# Nanobody substitutions against GrpE

The target is the molecular chaperone GrpE from Actinomycetes.

Target sequence: MAPIDHERALADRHALIQLCLYAMDRARSGGVAERIEQGLASVGVHALRPDGQRFDPSLHEAGGAVPTDDAALEGTVAETEVVGFVDHDRLLRAPVVTVYTRR

Starting nanobody, numbered sequentially: EVKLVESGGGLVQPGGSLRLSCAASGFTVRNRLMAWYRQTPGKQRDLVADIAYDGSTDYGDSVKGRFTISRDNTKNTVYLQMNSLKPEDTAVYYCTASKAGGFFSGDGYSSWGQGTQVTVSS

A model of the two together, with the target as the first chain:
Amino acid sequence: MAPIDHERALADRHALIQLCLYAMDRARSGGVAERIEQGLASVGVHALRPDGQRFDPSLHEAGGAVPTDDAALEGTVAETEVVGFVDHDRLLRAPVVTVYTRR
Amino acid sequence: EVKLVESGGGLVQPGGSLRLSCAASGFTVRNRLMAWYRQTPGKQRDLVADIAYDGSTDYGDSVKGRFTISRDNTKNTVYLQMNSLKPEDTAVYYCTASKAGGFFSGDGYSSWGQGTQVTVSS
Repeated sequence: MAPIDHERALADRHALIQLCLYAMDRARSGGVAERIEQGLASVGVHALRPDGQRFDPSLHEAGGAVPTDDAALEGTVAETEVVGFVDHDRLLRAPVVTVYTRR
Repeated sequence: EVKLVESGGGLVQPGGSLRLSCAASGFTVRNRLMAWYRQTPGKQRDLVADIAYDGSTDYGDSVKGRFTISRDNTKNTVYLQMNSLKPEDTAVYYCTASKAGGFFSGDGYSSWGQGTQVTVSS
């Protein structure tokens, strides 16, 4: 029996992760989406939902602005529109968020 | 706030074509699971086609190969190109959108349009 090809195993793992992200984007059931997310987490792939956190352009994609008169909210994430994912410490997909902006 | 407006329905002969449009406001269509459903009187709504964030699409078995869903993100609009129409395609067609963040925010679609009638008859 030949040794496991490590490079192929990593490529297969990456392909399966991408399939899970595809399934997450198309899930029509919160229970199904939660099960897939739990499975991803068990292998080190974690969802990124930065609602209420400071917008960080190195990790987040801005998909829109929400006007606010509240200075404390300015520059913070109002809502996550598309869930992001990190694989251990590597960003796989930035979340797409709306950001509070001063009027 | 959130609004979906379907258009493009009408009366067409078997074998003909129609293109349905769904203009959205109050959210970005690219960032949602967008779908077309259809309903005949007395029946449940059936999935016709959907398009997800990554651009991937899926179709109901009865329309696969004949219908194409697409979107124009600059117009914030989703389309359904309907070719080789059959009398069985007669229905009210509805556009719908998921909630932000997908179905983690709750089961079901967050908004529906008023519908557009498609009638295929000889």

Every structure and binding outcome here comes from computation, not from experiment.

## 1. A100->L and F104->S

What follows from making both substitutions in the starting nanobody's CDR3?

Computed binding goes down, so the start remains the working design. Leucine reaches target D25 and V82, whereas alanine touched E79. Serine, however, only grazes target R49, where phenylalanine also covered M24, A33 and E37. Losing the ring may be the cost, though neither change is isolated.

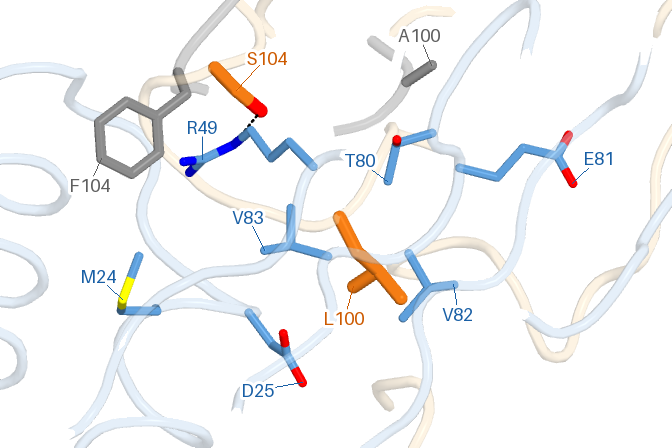
A100->L and F104->S near target M24, D25, R49 and V82, with old side chains gray, new ones orange and target residues blue. Here and below, any dashes link polar atoms that lie close in one sampled model; some don't hold up in repeat predictions, and the text doesn't count them.

## 2. A100->L and F103->I

What if A100->L is paired with F103->I instead?

This candidate is expected to be a stronger binder and becomes the working design. The pose shifts: L100 meets target D25 and V82, and position 103 leaves target A27 and R28 for T80, E81 and V83. Binder K99 gains a salt bridge to target E79, while binder G101 moves its backbone hydrogen bond from target E81 to D25. The credit belongs to the pair.

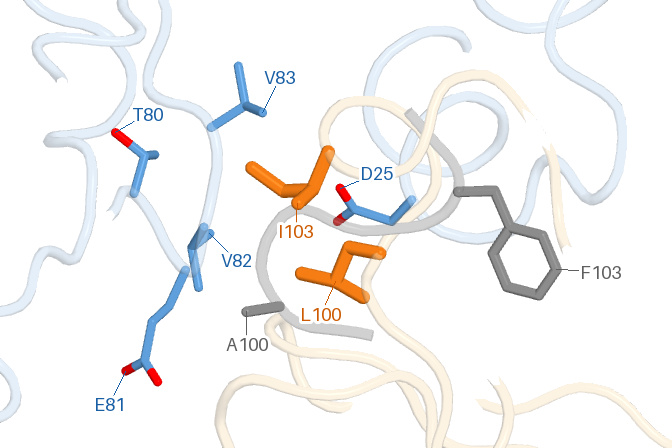
A100->L and F103->I near target D25 and T80 through V83, with the old binder overlaid on the new pose.

## 3. N31->M

How does methionine fare at this CDR1 position?

Computed binding drops sharply. Methionine lies against target G63, E81 and V96 but lacks asparagine's hydrogen bond to E81, suggesting that the polar contact matters more than extra packing.

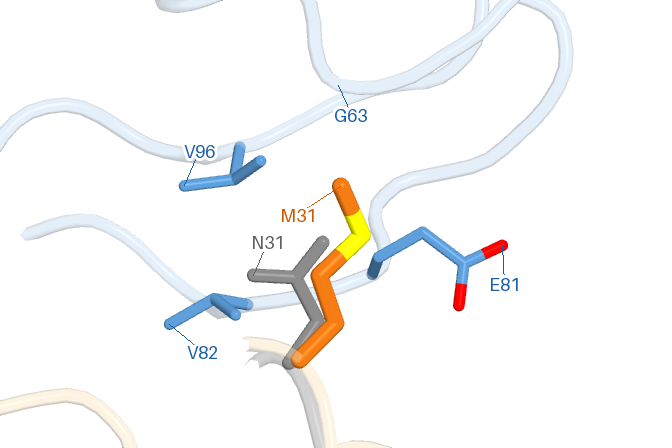
N31->M near target G63, E81, V82 and V96.

## 4. L33->I and D50->S

What happens when CDR1 takes L33->I and CDR2 takes D50->S?

A much weaker binder is expected. In the working design, L33 rests against target R26 and D50 pairs with its charge. The candidate cannot be placed reliably, so its contacts are unknown. Disrupting the hold on R26 is a plausible cause.

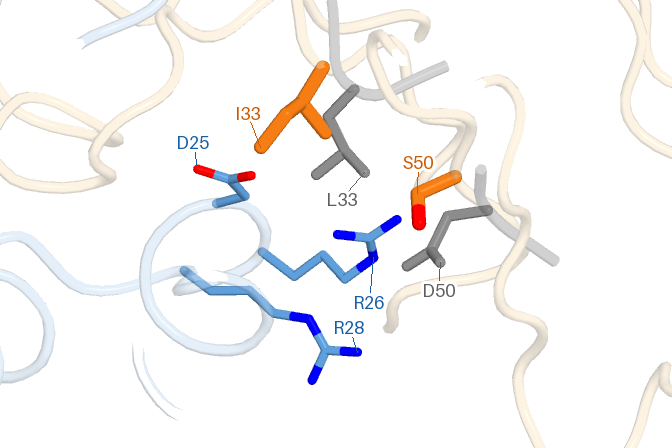
L33->I and D50->S near target D25, R26 and R28.

## 5. Y53->Q

What does glutamine do in place of this CDR2 tyrosine?

It sends computed binding far down. Tyrosine lies across target V82, R93 and V96, and with glutamine no dependable pose emerges. That valine-rich patch probably favors a broad ring over a flexible amide.

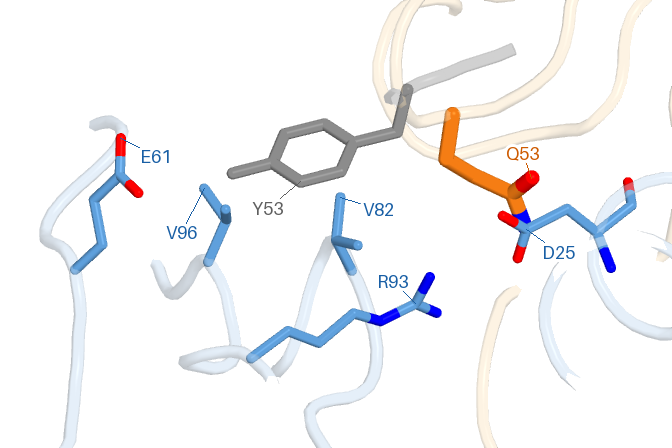
Y53->Q near target E61, V82, R93 and V96.

## 6. G102->D

How does the design respond to aspartate at CDR3 position 102?

Computed binding falls. Glycine's backbone hydrogen-bonds to target R49, whereas aspartate finds no lasting partner. Binder G101 also loses its bond to target D25, so the loop may depend on glycine's flexibility.

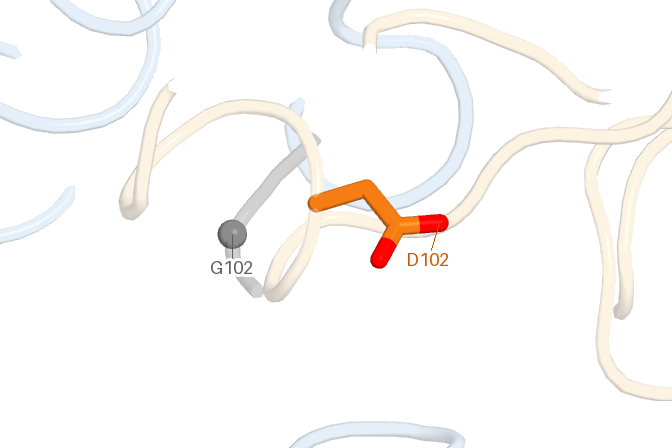
G102->D, with the old binder overlaid on the new pose and no target residue close enough to draw.

## 7. G101->A

What is the effect of adding a methyl group at CDR3 position 101?

The candidate is expected to bind more weakly. Alanine touches target A27 but gives up glycine's backbone hydrogen bond to target D25. Even a small side chain may disturb the backbone's approach.

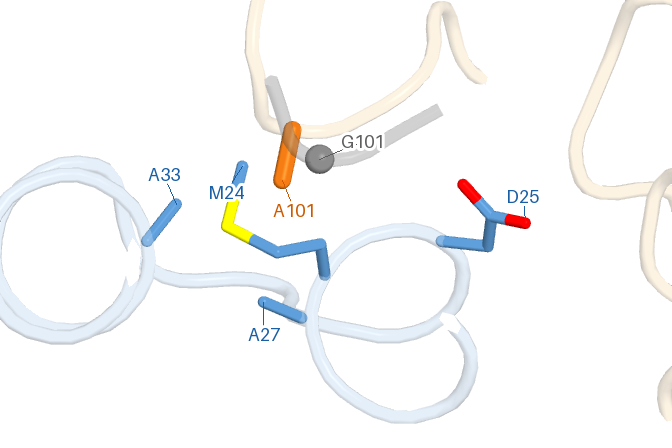
G101->A near target M24, D25 and A27.

## 8. L100->D

How does aspartate compare with leucine in CDR3?

Computed binding goes down steeply. Leucine sits against target D25 and V82, while aspartate only brushes target E81 in a shifted pose. Salt bridges from binder R32 and K99 to target E81 and E79 disappear. This acidic patch probably repels the added negative charge.

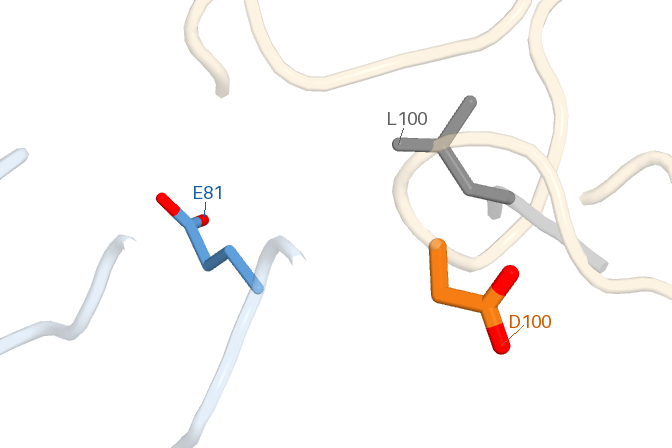
L100->D near target E81, with the old binder overlaid on the new pose.

## 9. G101->W

What happens with tryptophan at position 101?

Expect a far weaker binder. Tryptophan contacts target M24 and hydrogen-bonds to its backbone, but glycine's bond to target D25 is gone. As with alanine, new side-chain contact seems a poor trade for that backbone fit.

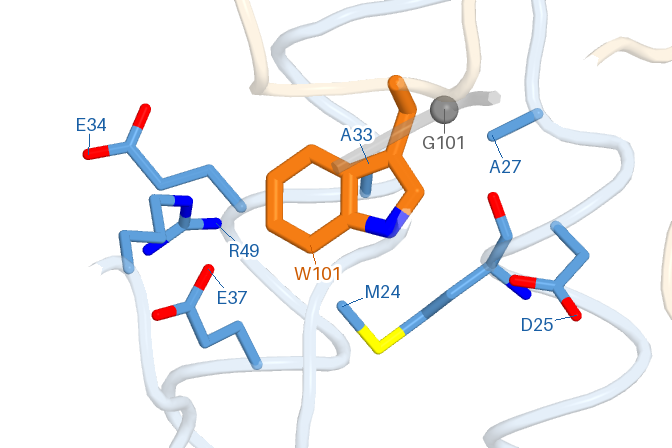
G101->W near target M24, D25, A33 and E37.

## 10. N31->F and L100->R

What comes of combining phenylalanine in CDR1 with arginine in CDR3?

Computed binding is much lower, and no trustworthy pose is found. The pair replaces binder N31, which hydrogen-bonds to target E81, and binder L100, which contacts target D25 and V82. Both newcomers may be too bulky, but this candidate cannot separate their effects.

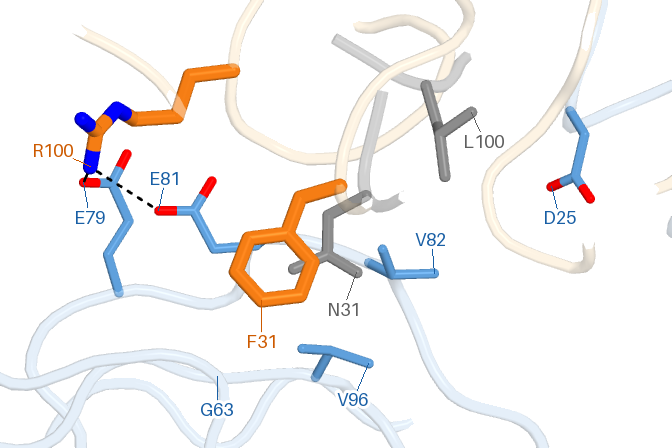
N31->F and L100->R near target D25, E81 and V82.

## 11. A52->I

How does a larger hydrophobic residue fare at CDR2 position 52?

The result is expected to be a much weaker binder. Isoleucine presses against target R26, which alanine hardly reaches, while binder S56 loses contact with target Y22. Crowding is possible, but the contacts do not explain so large a drop.

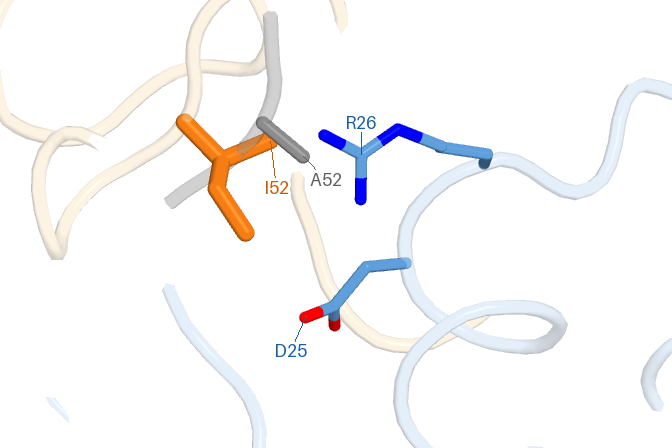
A52->I near target D25 and R26.

## 12. G101->E

What does glutamate do at position 101?

Computed binding plunges. The backbone bond to target D25 is lost, and glutamate ends up near target D51, where like charges probably repel. The shifted pose also lacks the salt bridges from binder R32 and K99.

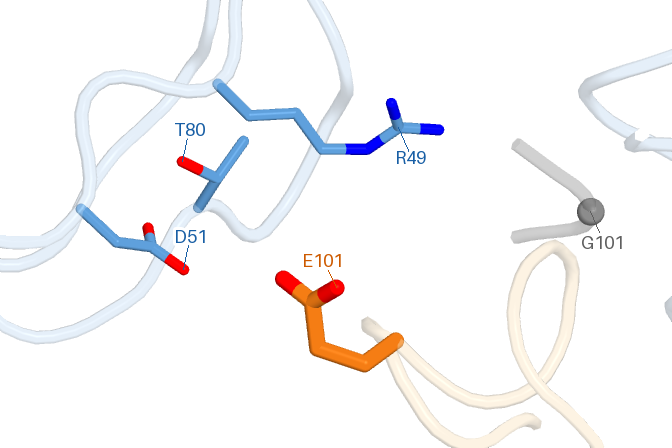
G101->E near target R49, D51 and T80, with the old binder overlaid on the new pose.

## 13. L100->S

How does a small polar residue fare at position 100?

Computed binding declines. Serine still touches target D25 but loses leucine's contact with target V82, and binder G101 loses its bond to D25. Serine may be too short to span the site.

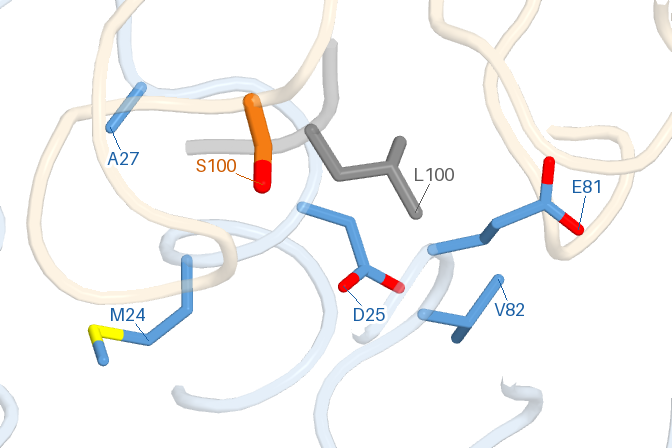
L100->S near target D25, E81 and V82.

## 14. L100->R

What does arginine do here when introduced alone?

It makes for a far weaker predicted binder. Despite the nearby acids, arginine holds no stable contact in place of leucine's with target D25 and V82. Binder I103 also loses target T80 and E81. Opposite charge apparently cannot make up for poor fit.

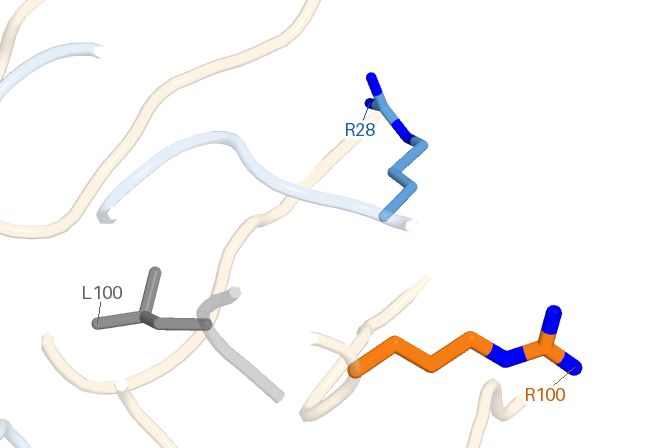
L100->R near target R28, with the old binder overlaid on the new pose.

## 15. S98->L and G102->N

How do these two CDR3 substitutions work out together?

Computed binding goes down. Leucine leans on target R28, which serine only skims, but asparagine loses glycine's backbone bond to target R49 and finds no steady replacement. The pose shifts, taking binder L100 off target D25 and V82. The result resembles G102->D, though either substitution could be responsible.

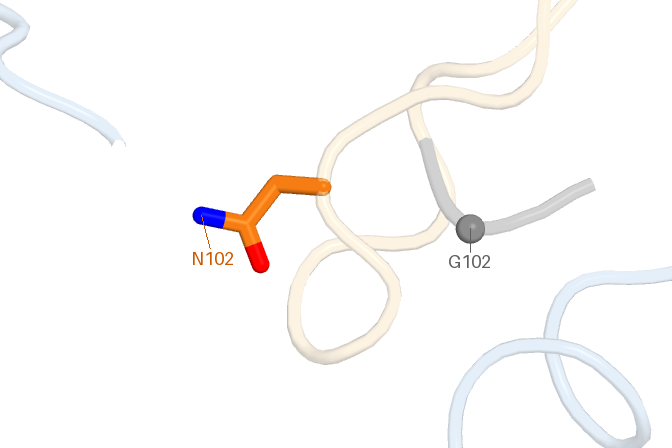
G102->N, with the old binder overlaid on the new pose and no target residue close enough to draw.

## 16. L100->Q

How does glutamine compare with leucine at position 100?

Computed binding goes up, and this candidate becomes the working design. Glutamine keeps leucine's packing against target D25 and V82, adds a hydrogen bond to D25, and pairs its backbone with those of target E81 and V83. Binder N31 gains a bond to target G63's backbone. A neutral amide of this length seems to offer both reach and a partner for the acid.

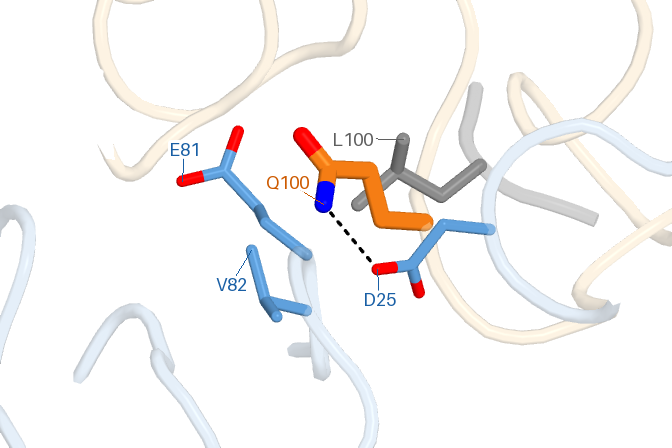
L100->Q near target D25, E81 and V82.

## 17. R32->M

With Q100 in place, what does methionine do at CDR1 position 32?

The candidate is expected to be a much weaker binder. Arginine forms a salt bridge with target E81, whereas methionine makes no persistent contact. The lost charge pair is the likely cause, and the working design keeps R32.

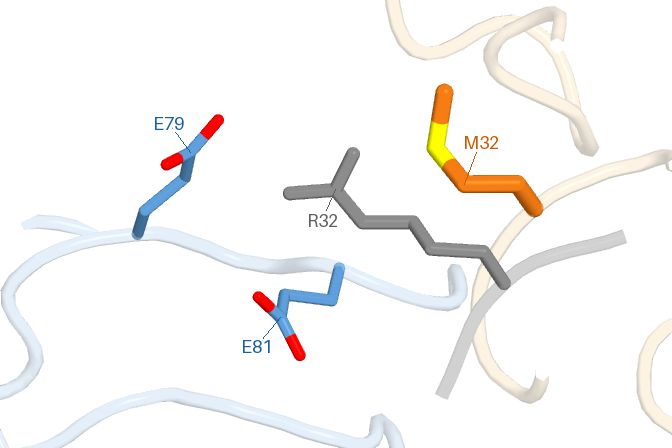
R32->M near target E79 and E81.

## What this target wants

The best design carries A100->Q and F103->I, and its computed binding is far above that of the start.

Final sequence: EVKLVESGGGLVQPGGSLRLSCAASGFTVRNRLMAWYRQTPGKQRDLVADIAYDGSTDYGDSVKGRFTISRDNTKNTVYLQMNSLKPEDTAVYYCTASKQGGIFSGDGYSSWGQGTQVTVSS

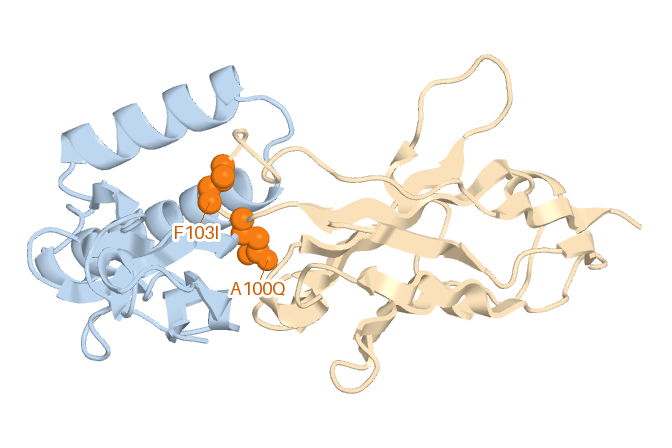
The final complex, with the target pale blue, the binder pale orange, and binder Q100 and I103 as orange spheres.

The predictions favor a CDR3 that fits closely against target D25 and the stretch from E79 to V83. Binder position 100 does best with a neutral side chain of moderate length, with glutamine ahead of leucine. Positions 101 and 102 favor glycine, whose backbones bond to target D25 and M24 in the final model. Hydrophobic binder I103 meets target T80 and V83, and binder F104 covers target A27 through G30, although neither position is changed alone.

Around that loop, the models favor matched charges and hydrogen bonds. Binder R30, R32 and K99 pair with target E61, E81 and E79, respectively, and binder N31 hydrogen-bonds to target E81. Binder L33 and D50 hold target R26, while the ring of binder Y53 covers target V82 and V96.

In the binder, the predictions argue against a charged or very short side chain at 100, replacing glycine at 101 or 102, adding hydrophobic bulk at 31 or 52, and removing the charge at 32 or the ring at 53.